# A nanobody against an arginine- and alanine-rich helix end

Arginine and alanine ask different things of a binding partner. Arginine offers a positive, hydrogen-bonding tip on a long, flexible stalk, while alanine offers only a methyl group and the backbone around it. This site, on a luciferase-like monooxygenase family protein from Mycobacterium kansasii, combines the two where a helix runs into a loop.

Target sequence: MPSPRPPVLLGVNSVALASLAGARCDGVNVRLDHPRIGQFFDAARRARAASANAGVPFDISATTPMSEAALDPDGPAQRRLAELGGHRLILVS

Starting nanobody: QVKLEESGGGLVQAGRSLRLSCAASEHLSSLWAMGWFRQAPGKERESVAVIFIDDGSTSYADSVKGRFTISRDNAKKTLYLQMNSLKPEDTAVYYCAAQTSPNPYYASWGQGTQVTVSS

Every structure and every effect on binding described here comes from computation, not experiment. Residues are numbered sequentially along each chain, without an antibody numbering scheme.

In the starting model, the binder's W32 in CDR1 and F52 in CDR2 lie against the target helix, and its D54, D55 and S57 engage target R46. CDR3 reaches across to the target loop, which framework residues also touch. Each variant is compared with the parent sequence, the best design up to that point.

## S59F and P104N

Binder S59, in CDR2, only grazes target A50. P104, in CDR3, rests against target R45, R48 and F58. The double mutation gives a predicted gain and becomes the parent sequence.

F59 now covers A50. N104 has no lasting contact, but the binder's N103 and the backbone of P102 form hydrogen bonds to target R45. Either better burial of the alanine or the rearranged CDR3 could be responsible.

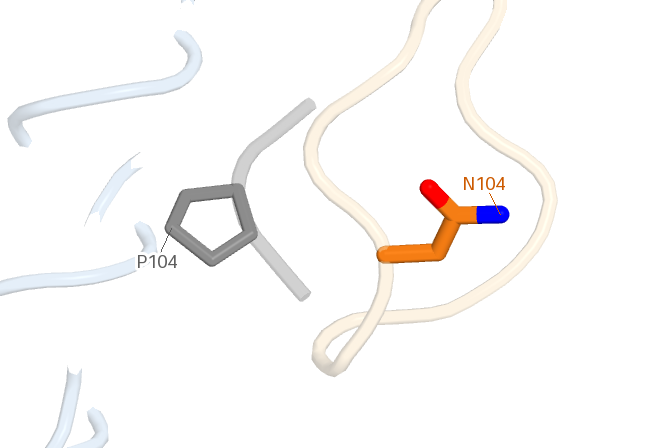
P104N, with the old binder overlaid on the new pose, shows the old side chain in gray and the new in orange; target residues, blue in these close-ups, are too distant to appear. In every panel, a dashed line is a polar contact in that particular model; only those that persist from model to model count as bonds in the text.

## V50L

Binder V50, in CDR2, also touches target A50. Leucine here underperforms badly in silico, and valine stays.

The model finds no reliable binding arrangement. The longer side chain probably crowds a spot where the helix already sits close.

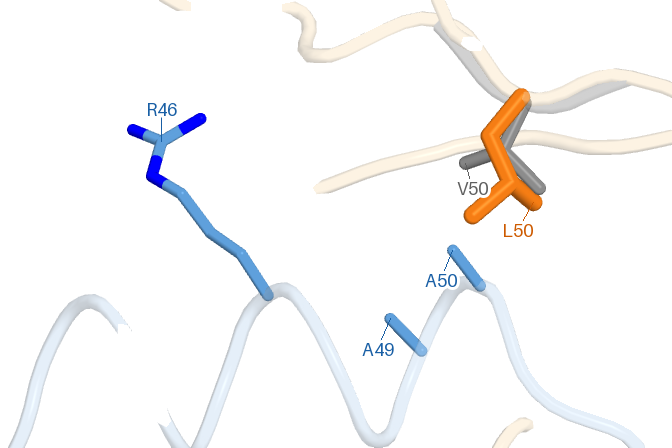
V50L, overlaid on the parent's pose, with target R46, A49 and A50.

## F52Y and Y106K

Binder F52 lies against target R46 and A49, while Y106 in CDR3 now touches target P57. Computed binding goes down sharply, and the variant is dropped.

No credible complex emerges. A hydroxyl may fit poorly against the helix, or lysine may be unwelcome near an arginine-rich surface.

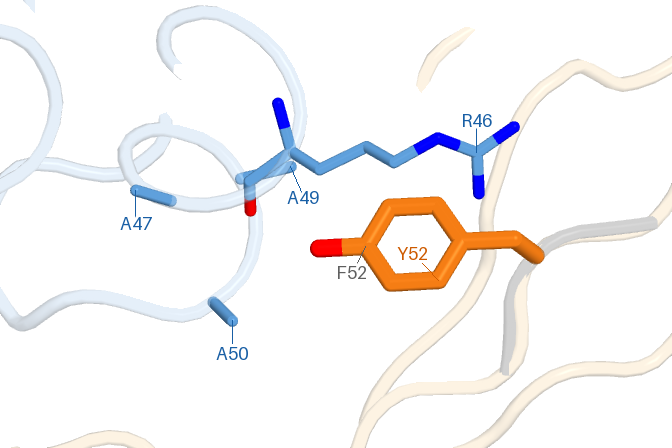
F52Y, placed on the parent's pose, with target R46, A47, A49 and A50.

## Y105M

In the parent sequence, Y105 of CDR3 contacts target F58. Methionine comes out ahead in the prediction and is carried forward.

M105 lies along target R45 and R48, and its backbone hydrogen-bonds to that of target G55. A flexible, nonpolar chain plausibly follows the arginine stalks more easily than a rigid ring.

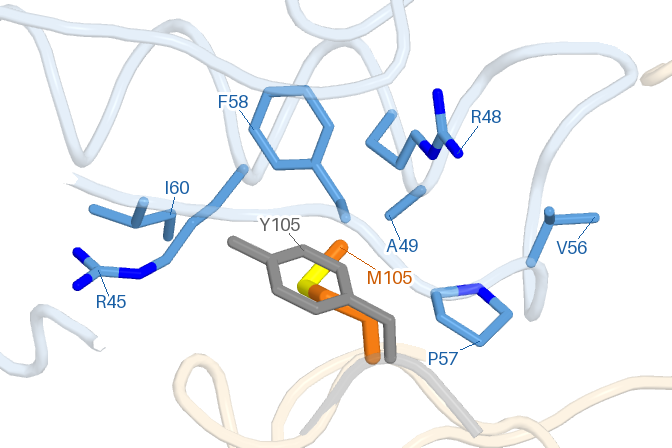
Y105M among target R45, R48, A49, V56, P57, F58 and I60.

## N103D and N104P

Binder N103 hydrogen-bonds to target R45 and touches G85, whereas N104 has no persistent partner. This variant, which restores the original proline, outperforms the parent sequence in silico and replaces it.

P104 settles against target G55 and V56, and D103 merely brushes target H87. Binder P102 trades its hydrogen bond to R45 for a packing contact, while framework S47 and W109 gain contacts with target A50 and A54, respectively. Proline may brace CDR3 in a better-fitting shape, although its effect is not isolated.

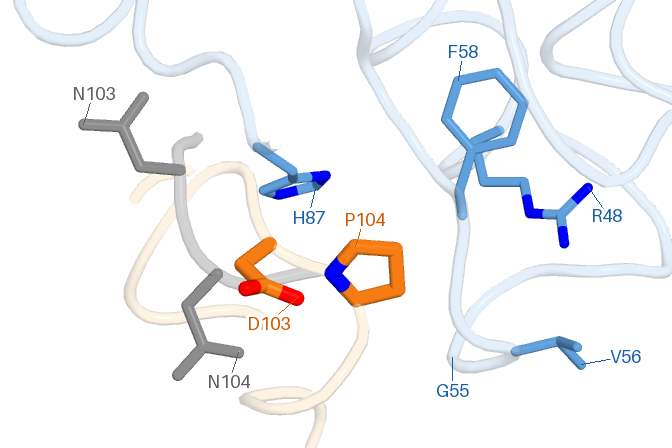
N104P and N103D, with the old binder overlaid on the new pose, beside target R48, G55, V56, F58 and H87.

## D54L and D55R

Both of these CDR2 aspartates form salt bridges with target R46. Replacing them brings a large predicted loss, so both are retained.

The complex can no longer be modelled with confidence. Removing the negative charges and putting a positive one beside R46 likely turns attraction into repulsion.

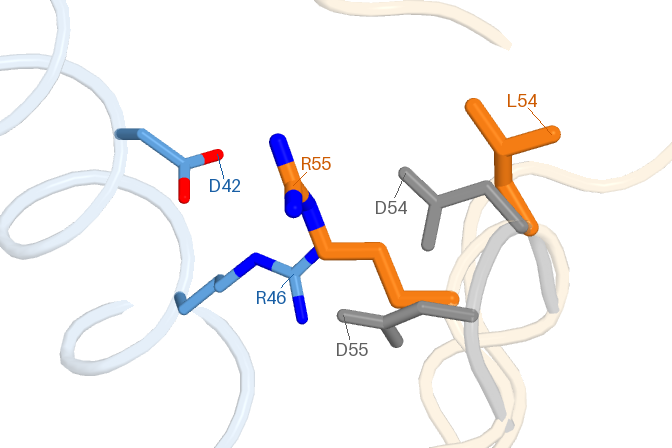
D55R and D54L, overlaid on the parent's pose, with target D42 and R46.

## F59D and P104H

Binder F59 covers target A50, and P104 meets target G55 and V56. The variant comes out far behind in the prediction and is set aside.

D59 still touches A50, but H104 finds no stable partner, and binder P102 loses target R45. Binder D103 gains a salt bridge to R45 and M105 a contact with target R48, yet these do not compensate. Placing a charge against a methyl group and losing the proline are both plausible costs.

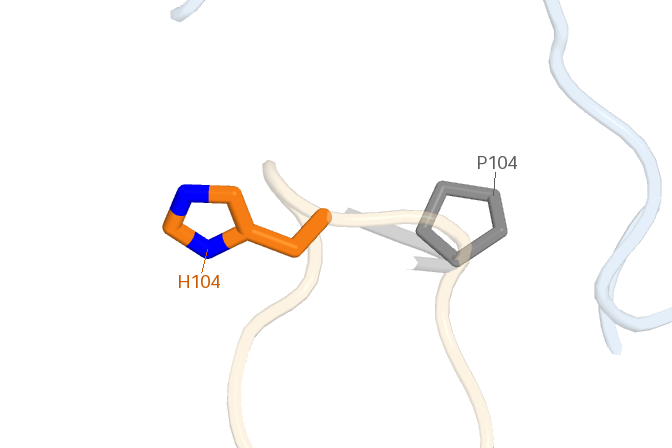
P104H, with the old binder overlaid on the new pose and no target residue near enough to draw.

## F52S and F59L

Together, these binder rings cover target R46, A49 and A50. With smaller side chains, computed binding falls steeply, and the parent sequence stands.

The model cannot place the variant reliably. Serine and leucine presumably leave too much of the helix uncovered.

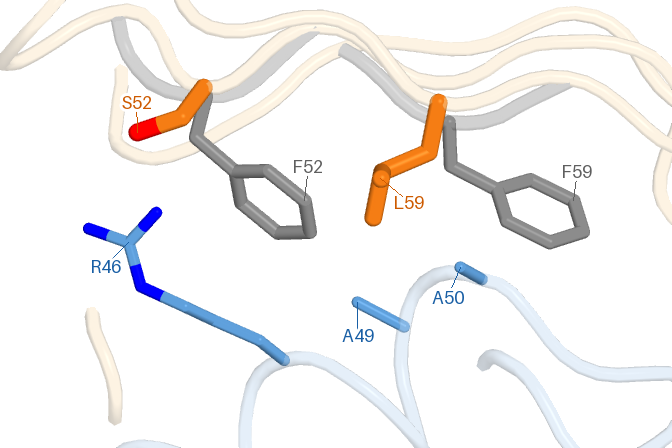
F59L and F52S, placed on the parent's pose, with target R46, A49 and A50.

## F52D and F59N

Here the same rings, over target R46, A49 and A50, give way to polar side chains. The result is a heavy predicted loss, and neither mutation is kept.

No dependable pose is found. Aspartate could in principle pair with R46, but the neighboring alanine methyls offer polar groups nothing in return for shedding water.

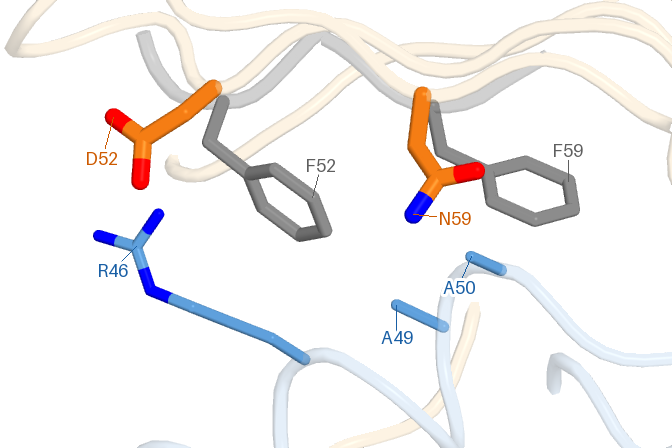
F52D and F59N, overlaid on the parent's pose, with target R46, A49 and A50.

## P102N and Y106T

In CDR3, P102 leans on target R45, while Y106 by now has no consistent target contact. Computed binding goes up, making this the new parent sequence.

N102 stays against R45 and adds a hydrogen bond to it through its own backbone. Binder M105 gains a contact with target P57, and T106 remains unengaged. Removing the proline may let the backbone turn toward the arginine, though T106 could contribute indirectly.

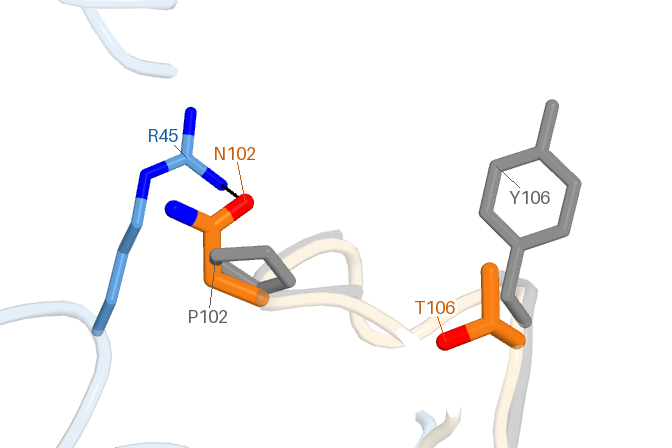
P102N and Y106T, with target R45.

## F52Y and D55Y

Binder F52 contacts target R46 and A49, and D55 pairs with the charge of R46. The two tyrosines underperform by a wide margin in silico and are discarded.

The prediction yields no trustworthy complex. Losing the salt bridge while adding bulk around R46 is a likely cause.

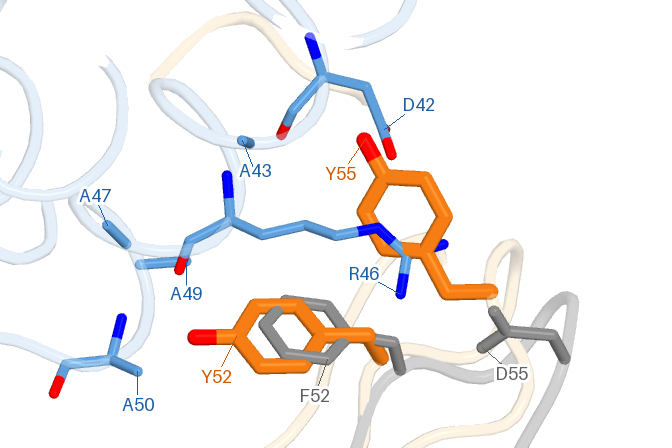
F52Y and D55Y, placed on the parent's pose, with target D42, A43, R46, A47, A49 and A50.

## F52Y and D55K

This variant alters the same binder ring and salt bridge at target R46, now with lysine at 55. It falls far behind in the prediction, leaving the parent sequence unchanged.

Again the pose is uncertain. Lysine would be expected to repel R46, but its effect cannot be separated from the tyrosine's.

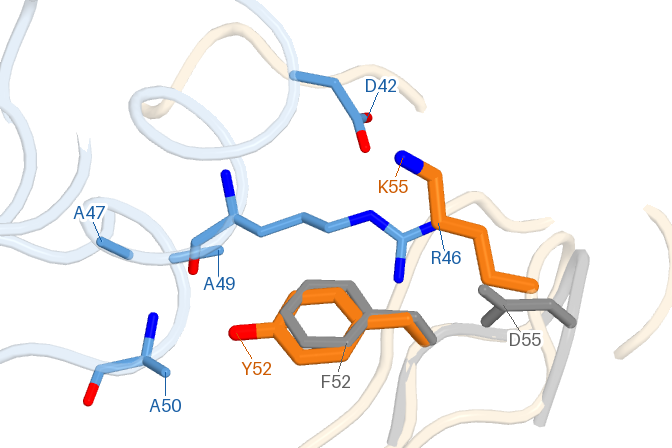
F52Y and D55K, overlaid on the parent's pose, with target D42, R46, A47, A49 and A50.

## P104L

Binder P104 sits against target G55 and V56. Leucine alone causes a large predicted loss, so proline remains.

L104 reaches target R45, R48 and F58 instead, and binder Q99 picks up target A49. Meanwhile, framework S47 loses its packing against target A50, and W109 loses A54. In this CDR3, proline seems to help seat the wider interface in a way that nonpolar bulk cannot.

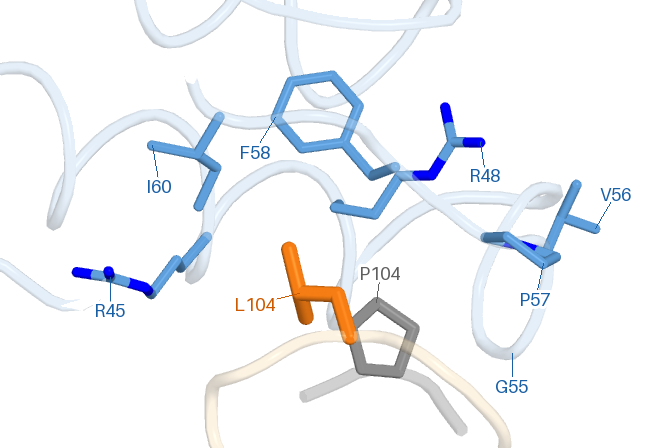
P104L among target R45, R48, G55, V56, P57, F58 and I60.

## W32Q

Binder W32 spans target R45, R46 and A49. With glutamine, computed binding drops severely, and the mutation is rejected.

No convincing pose survives. The broad indole probably supplies a surface for both arginine stalks and the alanine that a slim amide cannot match.

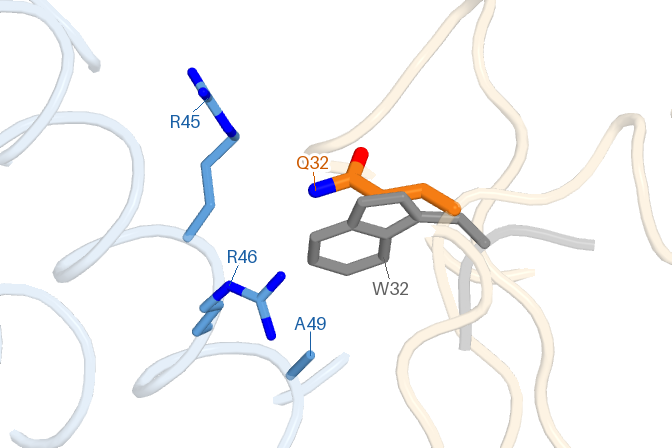
W32Q, placed on the parent's pose, with target R45, R46 and A49.

## F52Y and N102S

Binder F52 rests on target R46 and A49, while N102 touches and hydrogen-bonds to target R45. The variant strongly underperforms in silico and is not adopted.

The binder shifts, and neither new residue keeps a stable contact. Every variant containing F52Y fares poorly, which casts suspicion on the hydroxyl, although that mutation is never tested alone.

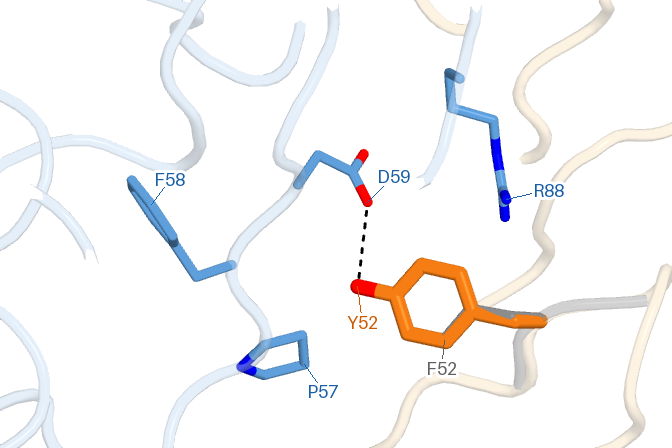
F52Y, with the old binder overlaid on the new pose, near target P57, F58, D59 and R88.

## F52V and D55R

Binder F52 covers target R46 and A49, and D55 supplies the countercharge to R46. The predicted loss is large, and the parent sequence is kept.

The model settles on no reliable arrangement. Valine probably covers too little of the helix, while the new arginine would face a like charge.

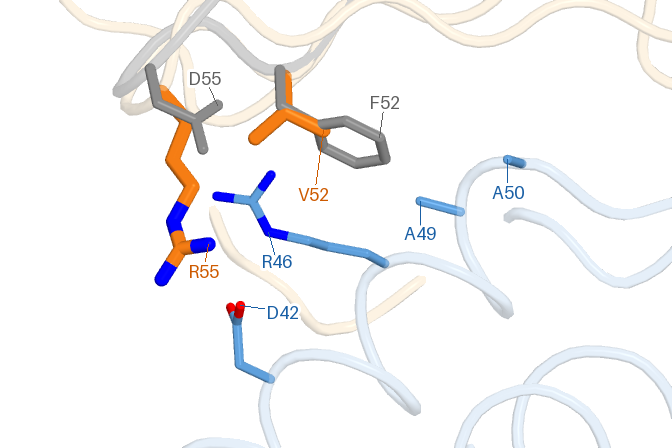
D55R and F52V, overlaid on the parent's pose, with target D42, R46, A49 and A50.

## The resulting design

The best design carries S59F, P102N, N103D, Y105M and Y106T. It comes out far ahead of the starting nanobody in the prediction, with a confidently modelled interface.

Final sequence: QVKLEESGGGLVQAGRSLRLSCAASEHLSSLWAMGWFRQAPGKERESVAVIFIDDGSTFYADSVKGRFTISRDNAKKTLYLQMNSLKPEDTAVYYCAAQTSNDPMTASWGQGTQVTVSS

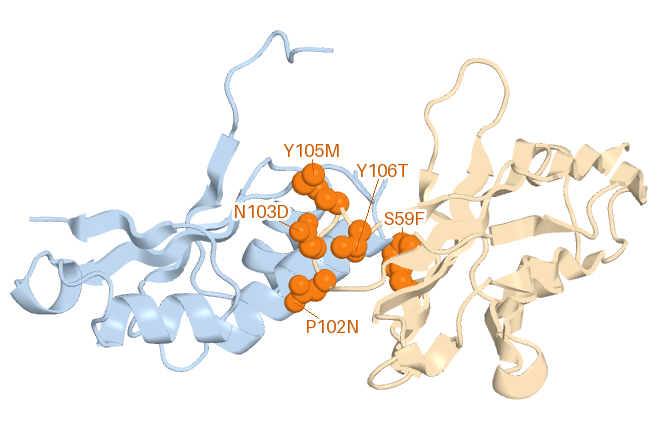
The whole final complex, with the target pale blue, the binder pale orange and side chains that differ from the start as orange spheres.

## What this target asks of a binder

Against the target helix, the predictions favor nonpolar cover of the right size. Binder W32 and F52 lie over the arginine stalks and A49, while compact V50 and aromatic F59 meet A50. The tips of the arginines call for polar partners: binder D55 and S57 for R46, and the backbone at 102 for R45. The evidence is most direct for W32 and V50, since F52, D55 and F59 change only in combination with other mutations.

At the target loop, the predictions favor a rigid proline at binder position 104, against G55 and V56, and a flexible methionine at 105, against P57. Framework F37 and W109 cover target A54, and S47 hydrogen-bonds to the backbone of target A50.

The changes to avoid, judging by the computed outcomes, are positive charge near target R46, a longer side chain at binder position 50, smaller or more polar replacements for the rings over the helix, and leucine at 104. A new salt bridge or packing contact is no assurance of a predicted gain when other parts of the interface give way.